A single tryptophan, the only one in its chain, sits in a loop at the site of interest on a YgiT-type zinc finger protein from a Candidatus Woesearchaeota archaeon. The binder is a 115-residue nanobody.

Target sequence: MKKCYICGKGELKKKIIPYKLYGIEVGKYKGEKCTKCGEVFYSEEEVDRMTKRVKELGLWGLETKTKVTKVGNSLDIRINKKIVEFLNIKQGEEVTIYPESKGKLVITI

Starting nanobody: QVQLQESGGGLVQPGGSLRLSCAASGSLFRFLNTGWYRQPPGKQREWVATIYFYGVKLYADSVKGRFAISRDNAKNTVYLQMNDLKPEDTAVYYCNARSDYTESWGQGTQVTVSS

Predicted complex (target, then binder):
């Protein structure tokens, strides 16, 4: 059993680890997990498989830039098509909007 | 394009530690894969560690168990904690950020491990 490369205190145990991104199951991958700090170490082969699956699921590169626009007396933000498809947003759907902080706006579907 | 600026390099004795920081400008940092490379004197640049945008980390065999990469998306910063430093770790360390479409490099920070 190898010592953890990060904390130096736990042992690395071989496990098959389910991996999720944005709450979506990406798959199960072979890794070594630290018994103390919980850090997981993957081989390059497994990371390549994870990356391929992340791209297949449409989870790669979901960031977009858009400009705030003015419509009448209010401001609008256009939601990019890639994000619309990921979230499955439909025209006419009601959403909740609130500021989480001074620099962060949250929209819940 | 992301603009990158490294800091935290310096002179340290063998067995010592340093923490490198790489501050990024731009709104897309959290979606980029980020990492560290180094160029030892008289040698080609070599990969050190990567942290993908989804949080998975990879390390070169030569630094496993001694270096730890991390990032703070709120501060647009990637870190390299370097422990148990050896003379062969002497190099200019470069921060890198990339996607399928873009790649950015910092100017580098010198790390020297010497008695």
């Amino acid at each position: 059993m190898k010592k953890c490369y990060i904390c130096g205190k736990g042992e690395l145990k071989k496990k098959i680890i389910p991996y999720k991104l944005y709450g979506i199951e990406v798959g199960k991958y072979k890794g070594e997990k630290c018994t103390k700090c919980g850090e997981v170490f993957y081989s390059e082969e497994e990371v390549d498989r994870m990356t391929k699956r992340v791209k297949e699921l449409g989870l790669w590169g979901l960031e977009t830039k858009t400009k705030v626009t003015k419509v009448g007396n209010s401001l609008d933000i256009r939601i990019n098509k890639k994000i619309v498809e990921f979230l499955n947003i439909k025209q006419g759907e009601e959403v909740t909007i609130y500021p989480e902080s001074k620099g962060k706006l949250v929209i819940t579907i | 394009q992301v603009q990158l600026q490294e800091s935290g390099g310096g002179l340290v004795q063998p067995g010592g530690s340093l923490r490198l920081s790489c501050a990024a400008s731009g709104s897309l940092f959290r979606f980029l894969n980020t990492g560290w490379y180094r160029q030892p004197p008289g040698k080609q640049r070599e990969w050190v560690a990567t942290i993908y945008f989804y949080g998975v980390k990879l390390y070169a065999d030569s630094v496993k168990g001694r270096f730890a990469i991390s990032r703070d998306n709120a501060k647009n910063t990637v870190y390299l904690q370097m422990n148990d430093l050896k003379p062969e770790d002497t190099a200019v360390y470069y921060c890198n950020a990339r996607s399928d479409y873009t790649e950015s490099w910092g100017q580098g920070t010198q790390v020297t491990v010497s008695s």

Residues are numbered sequentially along each chain, not by an antibody scheme. Every structure and every effect on binding here is computed, not measured.

That tryptophan is the target's Trp60. In the starting model, the nanobody's CDR2 loop lies against it and a neighbouring patch that includes the target's Tyr19, Leu21 and Val47, while CDR1 reaches the target's Glu63. Each trial mutates the nanobody and is compared with the reference, the best design up to that point.

## Trial 1: Tyr54

What does valine in place of Tyr54, in CDR2, do?

Prediction: The mutation is damaging. The tyrosine lies against the target's Tyr19, Leu21 and Trp60, hydrogen bonds to Thr51, and makes a backbone hydrogen bond to Tyr19. With valine, no reliable binding pose emerges, probably because so short a side chain cannot span this patch.

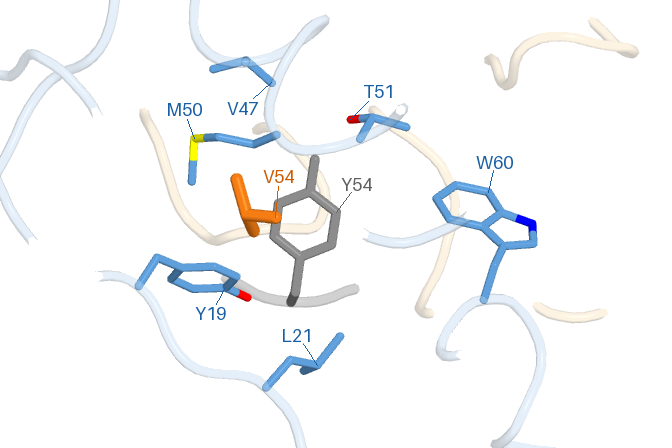
Valine in place of Tyr54 near the target's Tyr19, Leu21, Thr51 and Trp60, with the old side chain gray, the new one orange and target residues blue. In every panel, a dashed line is a polar contact in that particular model; the discussion ignores those that don't recur across predictions.

## Trial 2: Leu58

How does glycine in place of Leu58, further along CDR2, fare?

Prediction: It comes out behind. Leucine rests on Glu44 and Val47 in a target helix, whereas the glycine variant has no dependable placement. Losing the side chain likely removes a nonpolar contact and loosens the backbone.

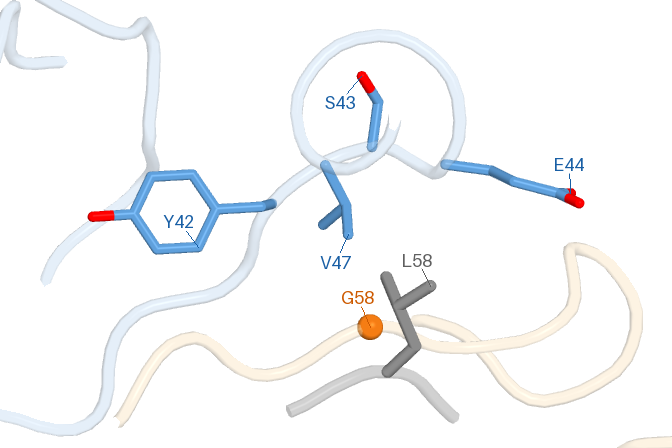
Glycine in place of Leu58, with the target's Glu44 and Val47.

## Trial 3: Tyr54, Leu58 and Tyr59

What about asparagine in place of Tyr54, phenylalanine in place of Leu58 and leucine in place of Tyr59, all in CDR2?

Prediction: Computed affinity is lower. The complex is too uncertain to show new contacts. Two well-packed residues change along with Tyr59, which only grazes the target's Ile6 and Phe41. Small, polar asparagine seems a poor match for the greasy patch, but no single mutation can be blamed.

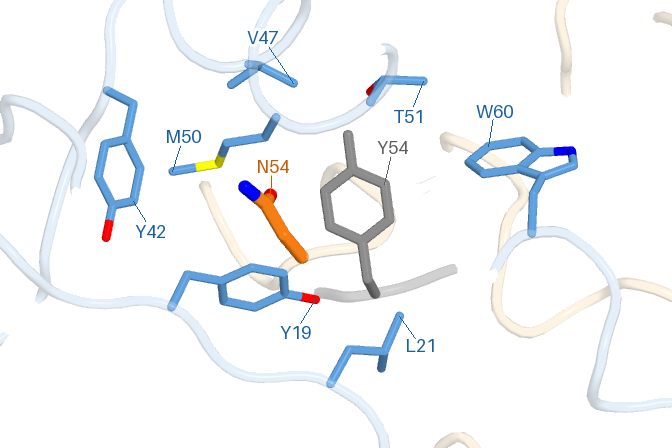
Asparagine in place of Tyr54, with the target's Tyr19, Leu21, Thr51 and Trp60.

## Trial 4: Phe53

How does CDR2 respond to proline in place of Phe53?

Prediction: The variant falls behind the reference. Phenylalanine leans on the target's Trp60, and with proline the nanobody finds no convincing pose. The lost aromatic surface, the constrained backbone or both could be responsible.

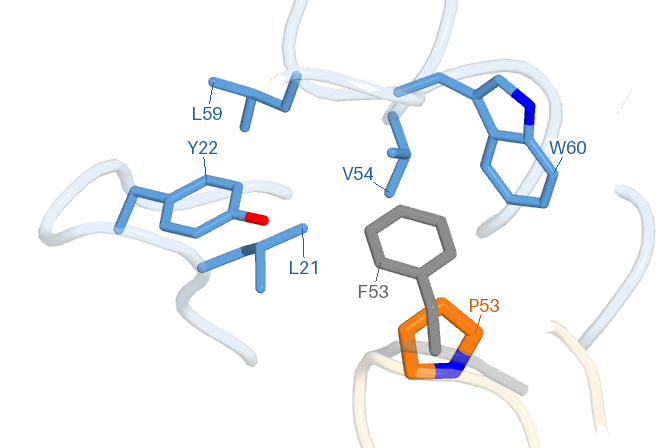
Proline in place of Phe53, with the target's Leu21 and Trp60.

## Trial 5: Arg30

What follows from serine in place of Arg30, in CDR1?

Prediction: The mutation is advantageous, and Ser30 joins the reference. Neither residue touches the target consistently, so the contacts do not explain the gain.

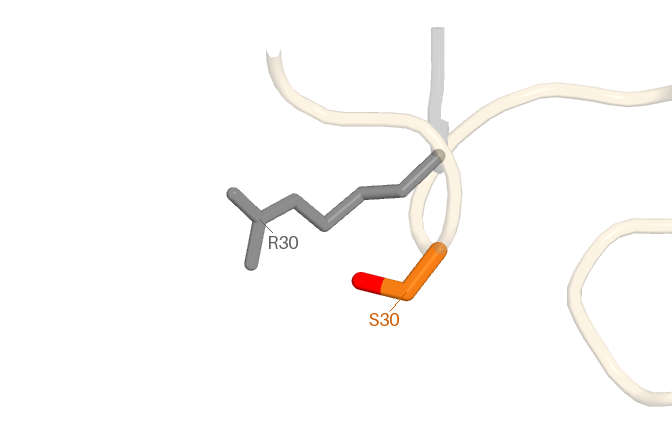
Serine in place of Arg30, with no target residue near enough to be drawn.

## Trial 6: Tyr54

What happens with phenylalanine in place of Tyr54?

Prediction: Modelled affinity is higher, and Phe54 is carried forward. The ring keeps its contacts with the target's Tyr19, Leu21 and Trp60, and the backbone bond to Tyr19 survives. The hydrogen bond to Thr51 goes with the hydroxyl, and the nanobody's Tyr52 loses a contact with the target's Trp60. Given the valine result, this largely nonpolar patch seems to want the ring and do better without the polar tip.

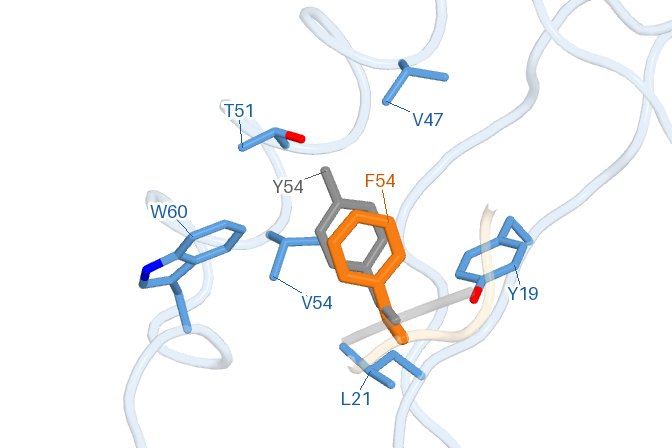
Phenylalanine in place of Tyr54, with the target's Tyr19, Leu21, Thr51 and Trp60.

## Trial 7: Leu28

Does isoleucine in place of Leu28, in CDR1, make a difference?

Prediction: The two are about level, so leucine stays. Isoleucine sits against the target's Glu63, which leucine only brushes in this reference. The nanobody's Tyr52 regains the target's Trp60, and its Ser99 hydrogen bonds to Glu63, yet these additions bring no clear benefit.

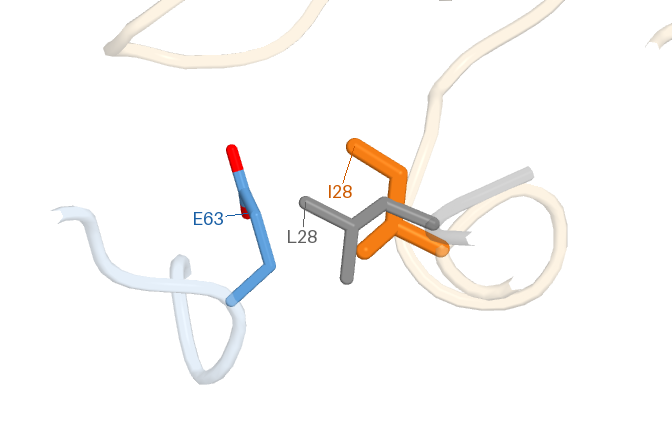
Isoleucine in place of Leu28, with the target's Glu63.

## Trial 8: Phe53

What is the effect of leucine in place of Phe53?

Prediction: It is severely damaging. Phenylalanine now contacts both Leu21 and Trp60 of the target, while leucine yields no trustworthy pose. Leucine is hydrophobic and spares the backbone proline's constraint, so the broad, flat ring is probably what matters.

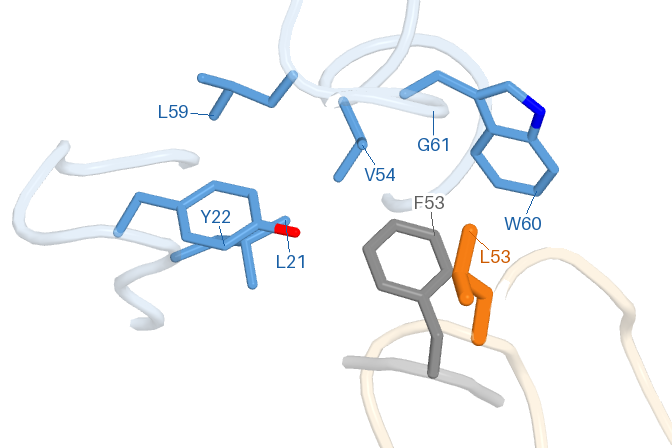
Leucine in place of Phe53, with the target's Leu21 and Trp60.

## Trial 9: Leu58

How does methionine in place of Leu58 compare?

Prediction: It comes out behind. Methionine meets the same target residues, Glu44 and Val47, and the nanobody's Ser99 gains a hydrogen bond to the target's Glu63. The contacts do not account for the loss, though a flexible chain may fit the helix less snugly than branched leucine.

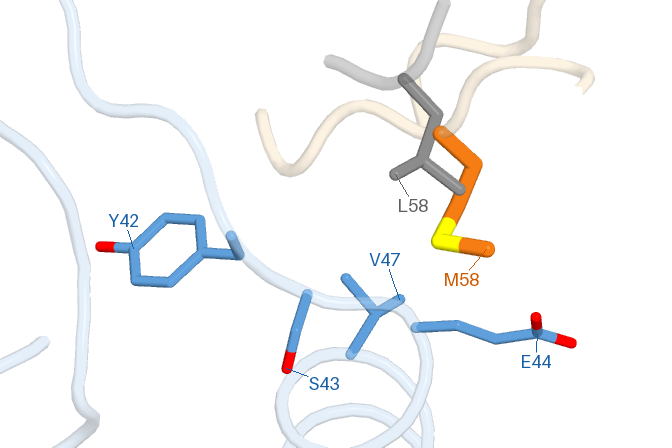
Methionine in place of Leu58, with the target's Glu44 and Val47.

## Trial 10: Tyr52

What does phenylalanine in place of Tyr52, in CDR2, change?

Prediction: The mutation is tolerated, with no clear gain, and tyrosine remains. Either ring rests on the target's Val47, suggesting that the hydroxyl contributes little. The bond from the nanobody's Ser99 to the target's Glu63 appears here too.

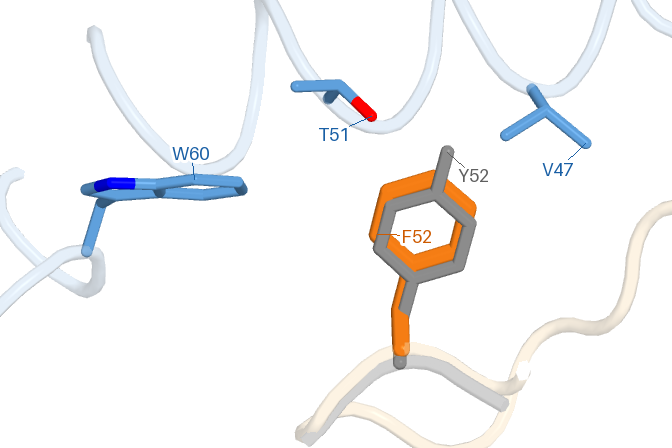
Phenylalanine in place of Tyr52, with the target's Val47, Thr51 and Trp60.

## Trial 11: Phe31

Where does isoleucine in place of Phe31, in CDR1, leave the design?

Prediction: It comes out ahead and becomes the reference. Phenylalanine lies on the target's Leu62 and Glu63. In a shifted pose, isoleucine instead presses against Trp60 and makes a backbone hydrogen bond to it. The nanobody's Ser30 now touches the target's Glu63 and bonds to its backbone.

CDR2 adjusts too: Phe53 trades the target's Leu21 for Val54, Phe54 leaves the target's Trp60, and Val56 leaves the target's Met50. The smaller side chain may let CDR1 settle closer, but the gain could stem from the whole rearrangement.

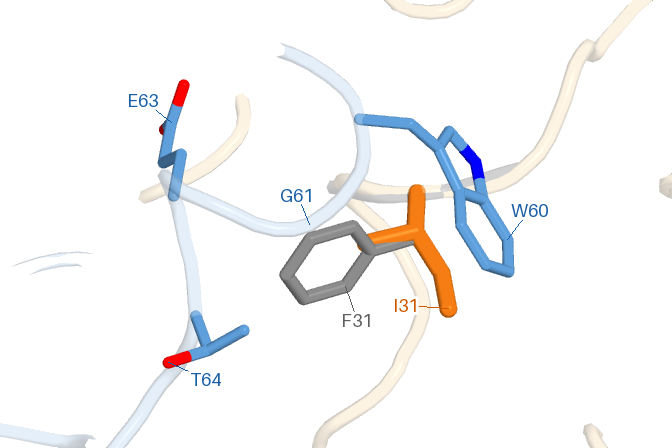
Isoleucine in place of Phe31, with the old binder laid onto the new pose beside the target's Trp60, Gly61 and Glu63.

## Trial 12: Leu32

What about valine in place of Leu32, the next CDR1 residue?

Prediction: Expected affinity is lower, so the reference stands. Neither side chain has a stable contact with the target. The nanobody's framework residue Ala74 loses a backbone hydrogen bond to the target's Lys65, hinting at an indirect effect.

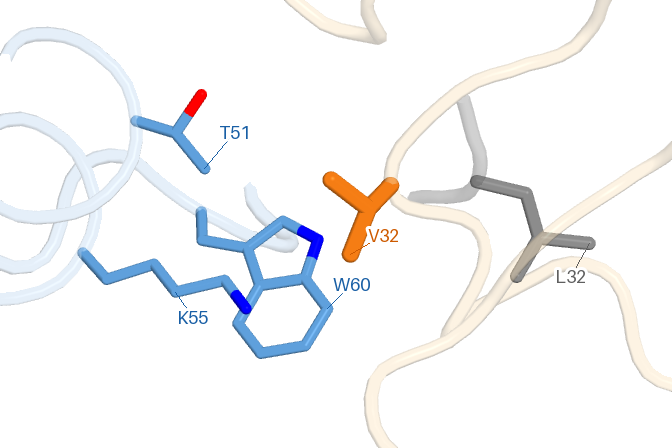
Valine in place of Leu32, with the old binder laid onto the new pose beside the target's Thr51, Lys55 and Trp60.

## Trial 13: Leu32, Asn33 and Val56

What happens with valine in place of Leu32 and isoleucine in place of Asn33, in CDR1, plus proline in place of Val56, in CDR2?

Prediction: The combination is advantageous, and all three mutations enter the reference. The pose shifts, and positions 32 and 33, previously without lasting contacts, both meet the target's Trp60. Valine at 56 touches the target's Tyr19, Tyr42 and Val47, whereas proline sits on Val47 and Met50.

The nanobody's Ile31 gives up its packing and hydrogen bond with Trp60, while Tyr52 returns to that tryptophan. Ser30 stops packing against the target's Glu63 but adds a bond to the Gly61 backbone, and Leu28 reaches the target's Thr66.

Nonpolar cover for the tryptophan is a plausible reason for the gain. Since Val32 alone is predicted to be damaging, context matters, and the credit cannot go to any one mutation.

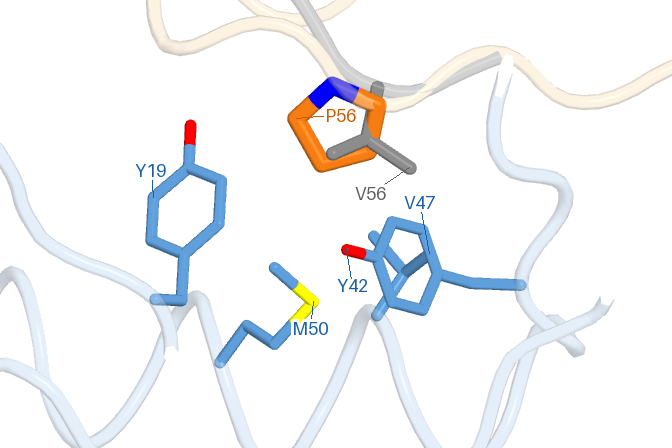
Proline in place of Val56, with the target's Tyr19, Tyr42, Val47 and Met50.

## Trial 14: Leu58

How does tryptophan in place of Leu58 fare?

Prediction: It falls far behind. Tryptophan still touches the target's Glu44 and Val47, and the nanobody's Asn73 adds a contact with the target's Glu63, so lost contacts are not the explanation. With glycine and methionine also behind, this spot seems to suit leucine's particular size and shape.

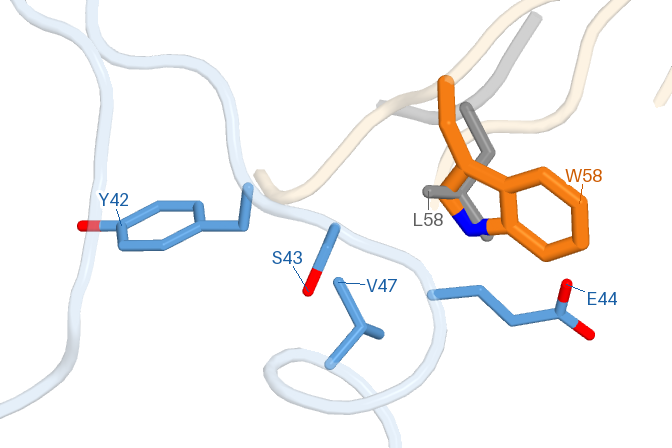
Tryptophan in place of Leu58, with the target's Glu44 and Val47.

## Trial 15: Tyr52

What comes of aspartate in place of Tyr52?

Prediction: Computed affinity is much lower. Tyrosine spans the target's Val47 and Trp60, and with aspartate no credible pose remains. Because phenylalanine is tolerated, the likely problem is exchanging a ring for a short, charged group between nonpolar neighbours.

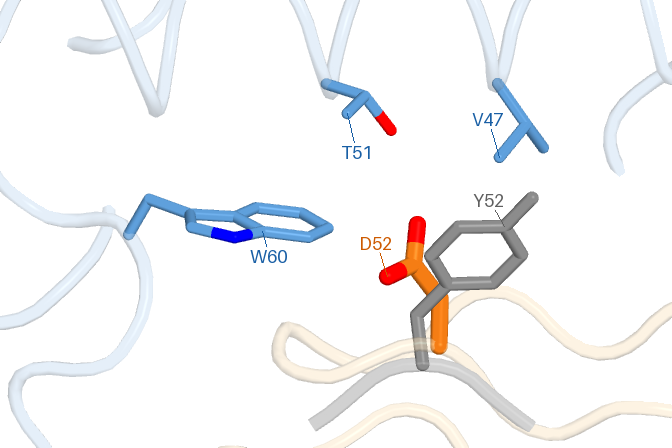
Aspartate in place of Tyr52, with the variant laid onto the earlier design's pose beside the target's Val47, Thr51 and Trp60.

## Trial 16: Leu28

What does methionine in place of Leu28 do?

Prediction: The effect is roughly neutral, and leucine is kept. Methionine extends leucine's contact with the target's Thr66 to Lys65 and Lys67, while the nanobody's Asn73 loses a hydrogen bond to the target's Glu63. As with isoleucine, extra contact along this polar loop seems to count for little.

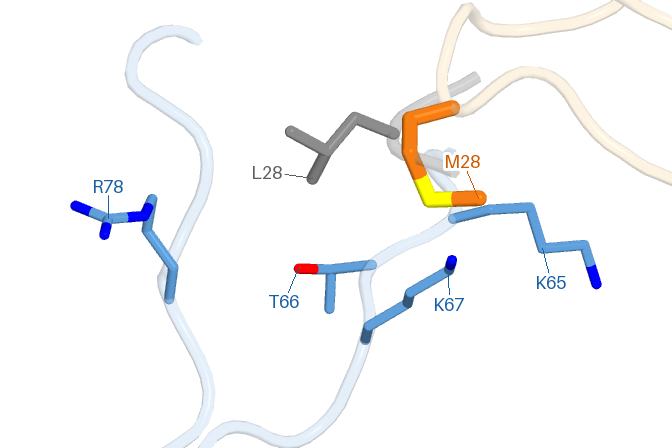
Methionine in place of Leu28, with the target's Lys65, Thr66 and Lys67.

## Trial 17: Tyr59

And methionine in place of Tyr59, in CDR2?

Prediction: It is tolerated, finishing about even, and is not carried forward. Tyrosine only skims the target's Ile6, while methionine lies against Tyr5 and Phe41. These contacts may be too peripheral to matter.

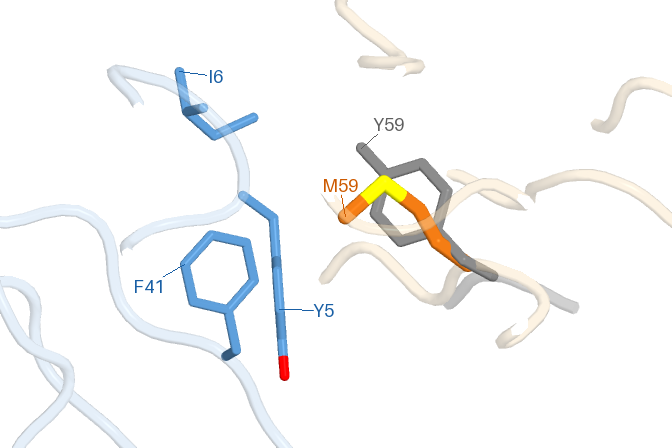
Methionine in place of Tyr59, with the target's Tyr5, Ile6 and Phe41.

## What this target wants

The best design is the one from trial 13, carrying Ser30, Ile31, Val32, Ile33, Phe54 and Pro56. It comes out far ahead of the start in the prediction, with a confidently modelled interface.

Final nanobody: QVQLQESGGGLVQPGGSLRLSCAASGSLFSIVITGWYRQPPGKQREWVATIYFFGPKLYADSVKGRFAISRDNAKNTVYLQMNDLKPEDTAVYYCNARSDYTESWGQGTQVTVSS

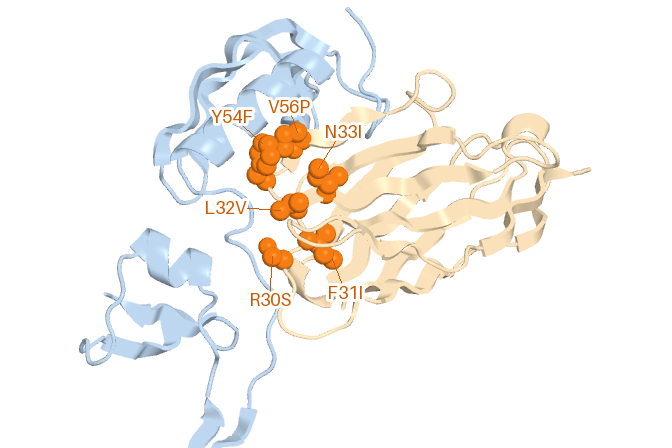
The whole final complex, with the target pale blue, the binder pale orange and side chains that differ from the start as orange spheres.

The predictions favor an aromatic CDR2 core against the target's Trp60 and the nonpolar surface beside it. Nanobody position 52 takes tyrosine or phenylalanine, and 53 does best with phenylalanine. Position 54 prefers phenylalanine, which finally contacts the target's Tyr19, Leu21, Met50, Thr51, Val54 and Trp60. Leucine is the best residue tried at 58, against the target's Glu44 and Val47.

In CDR1, they favor serine at 30 and isoleucine at 31. Val32 and Ile33, which flank the target's tryptophan, are supported only as a set with Pro56. Positions 28 and 59 accept the nonpolar alternatives tried without clear gain.

Modelled salt bridges surround this core, linking the nanobody's Lys57, Arg71 and Asp100 to the target's Glu39, Glu63 and Lys82, respectively, though no trial tests them.

The predictions argue against replacing the rings at 52 to 54 with smaller or charged side chains, and against stripping or enlarging position 58. They also caution against treating added contacts as progress, since several variants gain them and finish level or behind.